Mutating a nanobody against a 2'-5' RNA ligase family protein

The target was a 2'-5' RNA ligase family protein from Roseateles.

Target sequence: MSQRPDKFTDRLFFALRPDAAALASIQAACERLRAEQGLLGQPLKAEDLHITLHHLGDFVRFPTALADKAMAAAATVAAPAFEITLDQAASFKRRTVKNQPCVLLAGGAGLAALKAFHGQLSAALKAVDLYRYASFTPHLTLLHDAIAVEQQPVEPIRWAADEFVLVNTRLGTAEHEVLGRWPLAQQ

Starting nanobody, numbered sequentially along the chain: QVQLVESGGGSVQAGGSLRLSCAASGYTDSLIAMGWFRQAPGKEREGVAALWLITGSTYYADSVKGRFTVSLDNAKNTVYLQMNSLKPEDTALYYCAALDARNAEGDFWDDPDYWGQGTQVTVSA

All structures and mutation effects described here were predicted by computer, and none was measured.

In round 1, the S30L/W52K variant's predicted binding fell far below that of its parent, the best design so far. In the parent, S30 in CDR1 only grazed target A134, while W52 in CDR2 lay against target F8, G57 and D58. The variant could not be placed reliably on the target. Trading a broad aromatic ring for a flexible, charged chain was the likelier cause, though the mutations were not tested separately.

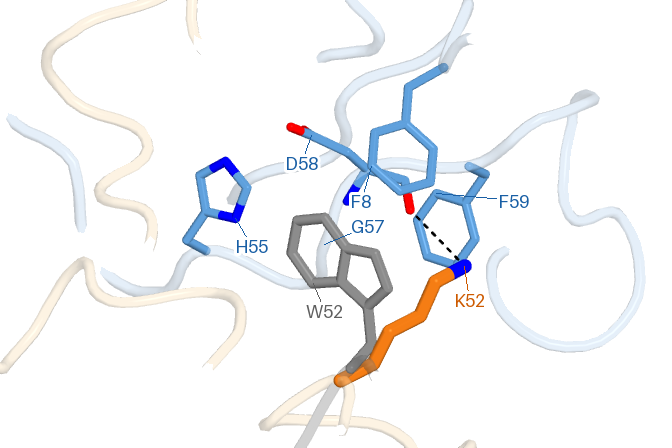
W52K near target F8, G57 and D58, with the old side chain in gray, the new one in orange and target residues in blue. Dashes in these pictures mark polar contacts in a single prediction; only those that persist from model to model count as bonds in the text.

Carrying D29N/D111Y, the nanobody of round 2 was predicted to be a weaker binder than the parent. D29 in CDR1 had rested against target Y133 and A134, whereas the neutral asparagine hydrogen-bonded to target S135. Position 111 in CDR3 made no lasting contact in either form. Both mutations removed a negative charge, and either could have caused the loss.

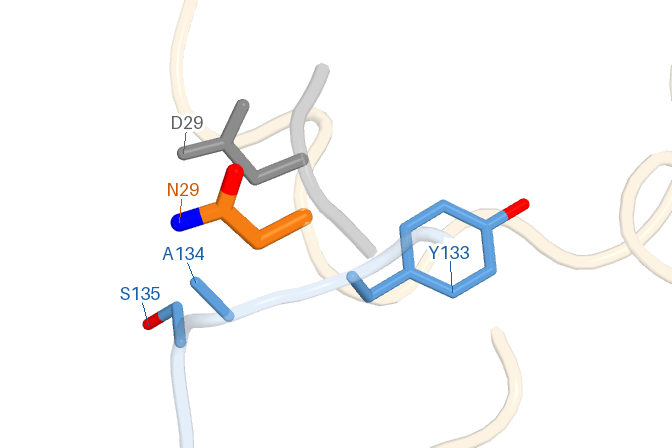
D29N beside target Y133, A134 and S135.

Round 3 tried W52A/W109L: predicted binding went down sharply, and no dependable complex emerged. W109 in CDR3 had covered target P5 and F8 and hydrogen-bonded to the backbone of target D6. Since W52 also met target F8, shrinking both tryptophans probably stripped away much of the packing around that ring.

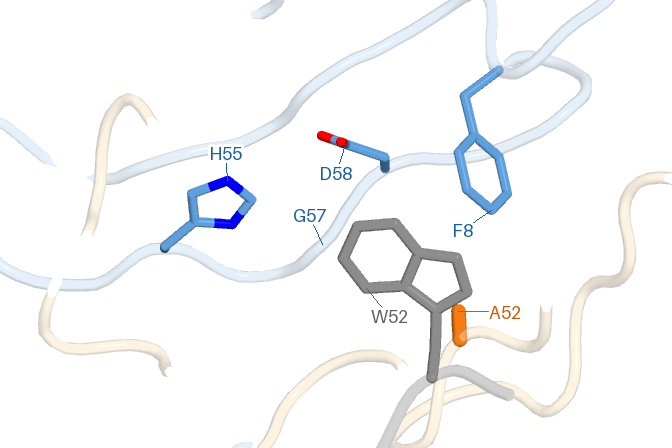
W52A with target F8, H55, G57 and D58.

For G106D in round 4, the computed call was no difference. This CDR3 position kept its backbone hydrogen bond to target R11, and the new carboxylate formed a salt bridge with target R94. The charge pair may only have repaid the cost of shedding water, and the parent was retained.

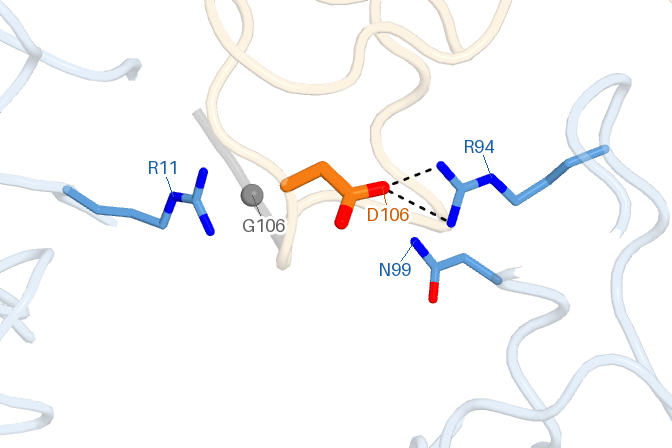
G106D with target R11, R94 and N99.

The I54W/D111L variant of round 5 was expected to bind far more weakly than the parent. I54 in CDR2 had made a hydrophobic contact with target L130, while D111 had no steady partner. Tryptophan may have been too bulky at 54, but with no trustworthy structure of the variant complex, the cause remained open.

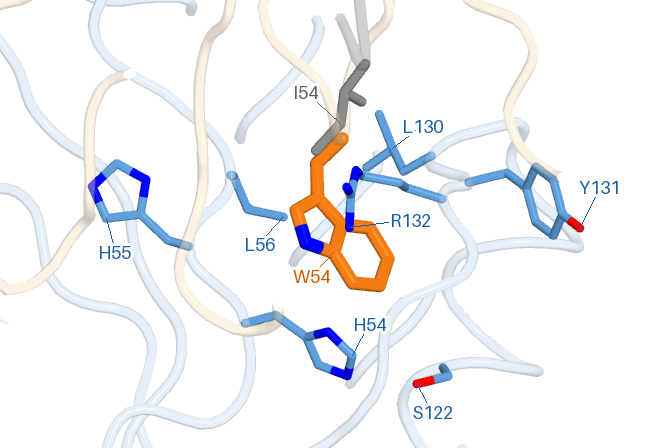
I54W among target L56, L130, Y131 and R132.

With L53Q/W109K in round 6, the nanobody was modelled as binding less avidly. In CDR2, L53's packing against target R132 gave way to a backbone hydrogen bond, and framework N77 lost its bond to that arginine. K109 still reached target D6 and F8 but no longer P5, perhaps because lysine lacks a flat face to lay against proline. New hydrogen bonds from the nanobody's T55 and Y59 to the target backbone did not compensate.

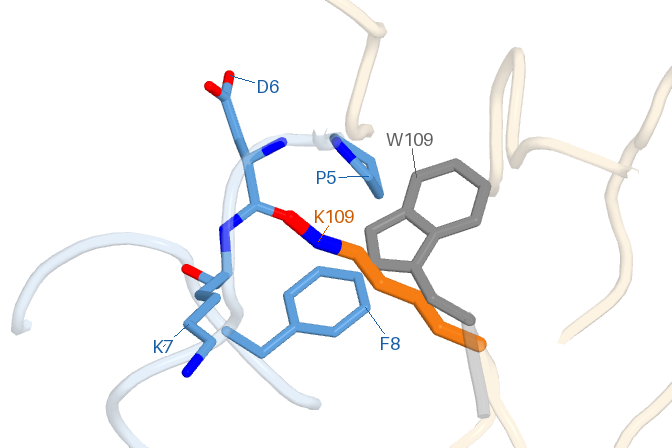
W109K alongside target P5, D6, K7 and F8.

In round 7, the E105M/G106S variant underperformed the parent in predicted binding. E105 in CDR3 had made a backbone hydrogen bond to target R11 and touched target H144, and methionine held neither contact. S106 preserved its own backbone bond to target R11. Because position 106 had already tolerated aspartate, suspicion fell mainly on removing glutamate from these polar surroundings.

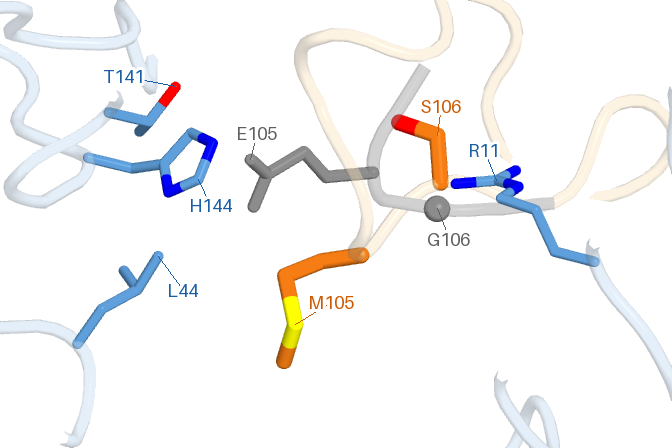
E105M and G106S with target R11, L44, T141 and H144.

Carrying R102Y/D111W, the round 8 design was a weaker predicted binder than the parent. R102 in CDR3 had leaned on target F92 and H139, close to the like charge of target R94. Tyrosine kept the packing, removed the repulsion and hydrogen-bonded to the backbone of target T137. W111 found no stable partner, and framework N74 lost its hydrogen bond to target R132. The contacts at the mutated sites did not explain the decline.

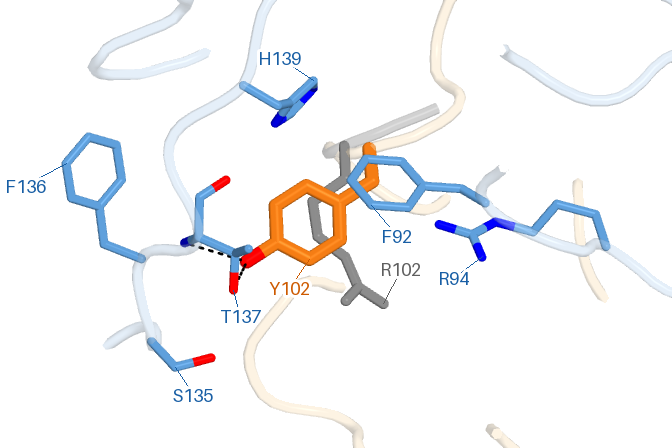
R102Y near target F92, R94, T137 and H139.

Round 9 tried D107W: predicted binding stayed put. The CDR3 aspartate had only skimmed the target, whereas tryptophan lay against target F8, R11, D58 and L171, and new polar contacts appeared elsewhere. However, the nanobody's W52 lost touch with target F8, so one ring may simply have displaced another. The mutation was not kept.

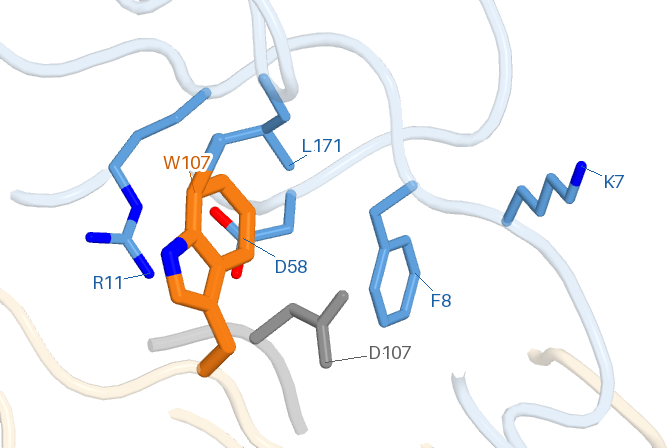
D107W among target F8, R11, D58 and L171.

For I32L in round 10, the prediction showed no difference, and the parent stood. Both side chains at this CDR1 position rested on target H55, suggesting that isomers of equal size served that contact about equally well.

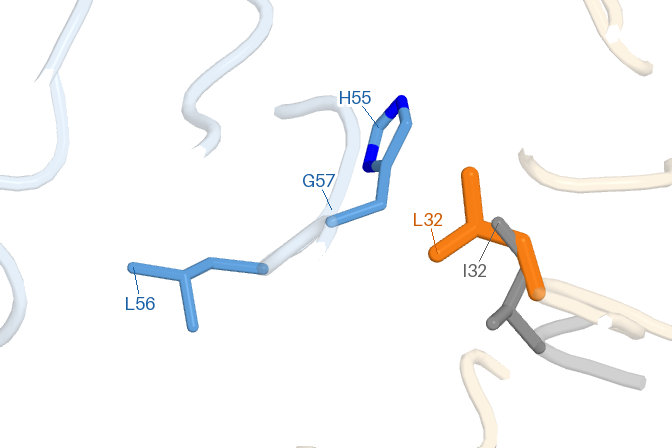
I32L next to target H55, L56 and G57.

The T55S/A104S variant of round 11 was expected to bind far more tightly than the parent, and it became the new parent. In CDR2, losing threonine's methyl group moved position 55 from target L66 to target F59. In CDR3, S104 kept the backbone hydrogen bond that alanine had made to target R11. These small shifts did not account for so large a gain, and neither mutation could be credited alone.

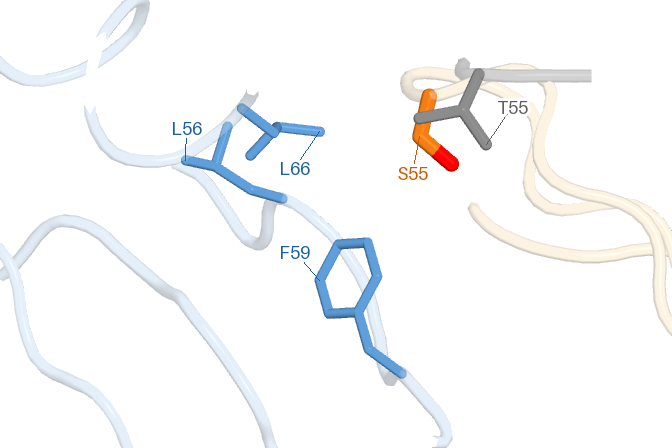
T55S with target L56, F59 and L66.

With W52Y/R102F in round 12, the nanobody was modelled as binding much as before, and neither mutation was retained. Y52 held on to target F8, G57 and D58, gave up target H55 and hydrogen-bonded to target D58. F102 kept arginine's contacts with target F92 and H139 and added target R94. Other contacts came and went, but a large aromatic ring seemed acceptable at both positions.

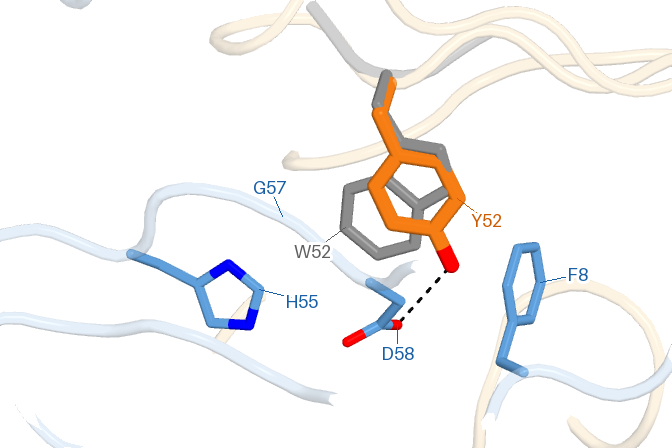
W52Y beside target F8, H55, G57 and D58.

In round 13, the I32V/L53T variant's predicted binding fell short of the parent's. The shorter V32 scarcely reached target H55, while T53 still met target R132 as leucine had. Both mutations trimmed hydrophobic surface, which plausibly cost more than the nanobody gained from a new hydrogen bond between W52 and the backbone of target D58.

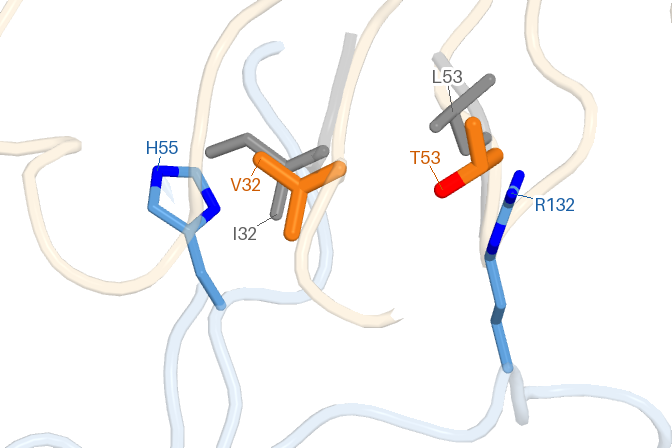
I32V and L53T with target H55 and R132.

Carrying W52H/W109Y, the nanobody of round 14 was computed to be a weaker binder than the parent. H52 hydrogen-bonded to target H55 and the backbone of target L56 and G57, but lost tryptophan's packing against target F8 and D58. Y109 retained the contacts with target P5 and F8. The added polar bonds apparently could not offset the smaller ring at one or both sites.

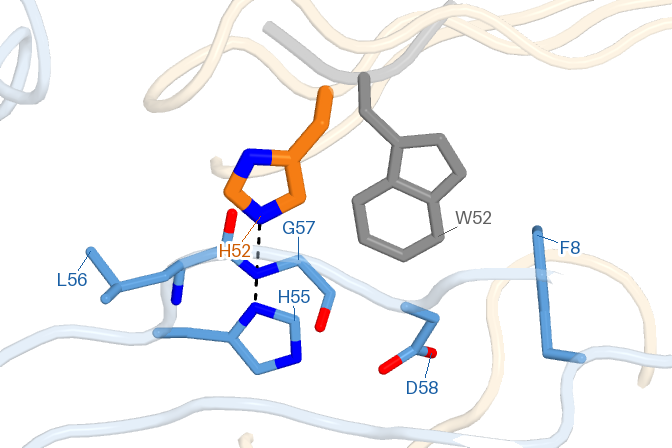
W52H near target F8, H55, L56, G57 and D58.

Round 15 tried S57V/D111M: predicted binding went down. In CDR2, valine settled against target F59, which serine had only brushed, while position 111 stayed at the fringe of target V97. These contacts offered no clear explanation. Every replacement of D111 had come in a losing pair, hinting that the aspartate mattered, but it was never mutated alone.

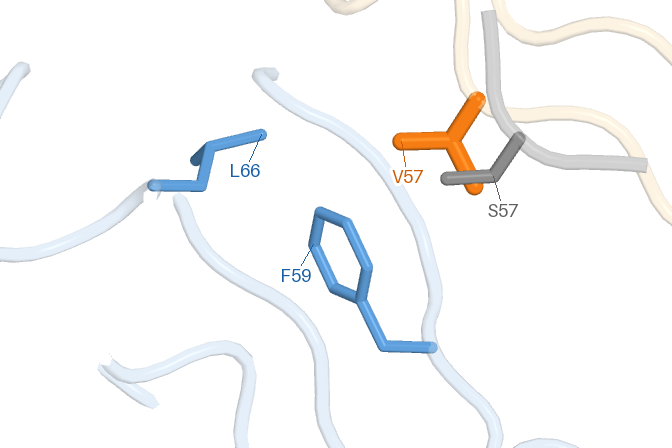
S57V with target F59 and L66.

For I54M/S55W in round 16, the computed call was better, and both mutations passed into the parent. M54 kept isoleucine's contact with target L130 and also reached target L56. Where S55 had touched target F59, tryptophan spread across target L66 and K69 on a helix and target L130 in a loop. Together, a flexible chain and a broad ring probably covered this largely nonpolar patch more fully.

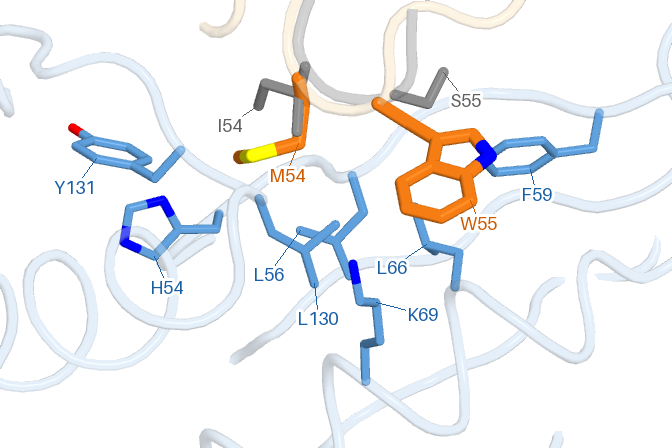
I54M and S55W among target L56, F59, L66, K69 and L130.

The Y114W variant of round 17 was expected to bind more tightly than the parent, and it was carried forward. The CDR3 tyrosine had made only glancing contact with target T96, whereas tryptophan lay against target F92 and R94. Its larger ring likely suited both the aromatic and the cationic neighbor. The nanobody's D100 and N103 also gained contact with target F92, and its I32 with target Y133, although its R102 stopped packing against target H139.

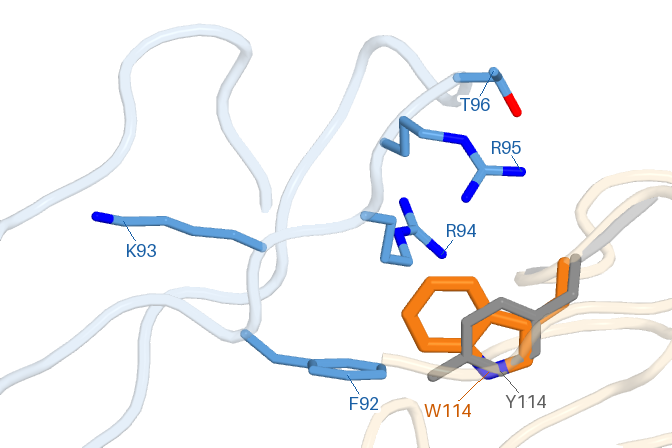
Y114W beside target F92, R94 and T96.

The round 17 design was the best overall. It differed from the start by I54M/T55W/A104S/Y114W and was predicted to bind far better, with a confidently modelled interface.

Final sequence: QVQLVESGGGSVQAGGSLRLSCAASGYTDSLIAMGWFRQAPGKEREGVAALWLMWGSTYYADSVKGRFTVSLDNAKNTVYLQMNSLKPEDTALYYCAALDARNSEGDFWDDPDWWGQGTQVTVSA

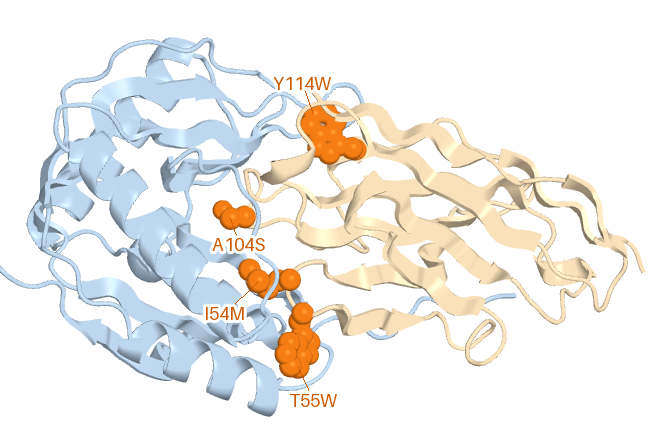
The whole final complex, with the target in pale blue, the nanobody in pale orange and side chains that differ from the start as orange spheres.

Overall, the predictions favored broad aromatic and hydrophobic packing. Nanobody positions 52 and 109 did well with tryptophans around target F8, and tyrosine was tolerated at 52 alongside R102F. Methionine at 54 with tryptophan at 55 suited the patch around target L56, L66 and L130, and tryptophan at 114 suited target F92 and R94. Isoleucine or leucine at 32 reached target H55.

The favored design also had polar CDR3 residues: E105 hydrogen-bonded to target T141, G106 made a backbone bond to target R11, D110 paired with target R4, and D111 and D113 paired with target R94. Its S104 came from a strongly improved pair, though its own share was unknown. The changes to avoid, all seen only in double mutants, were lysine, alanine or histidine at 52, replacement of W109, tryptophan at 54, smaller side chains at 32 and 53, and loss of the acids at 29, 105 or 111.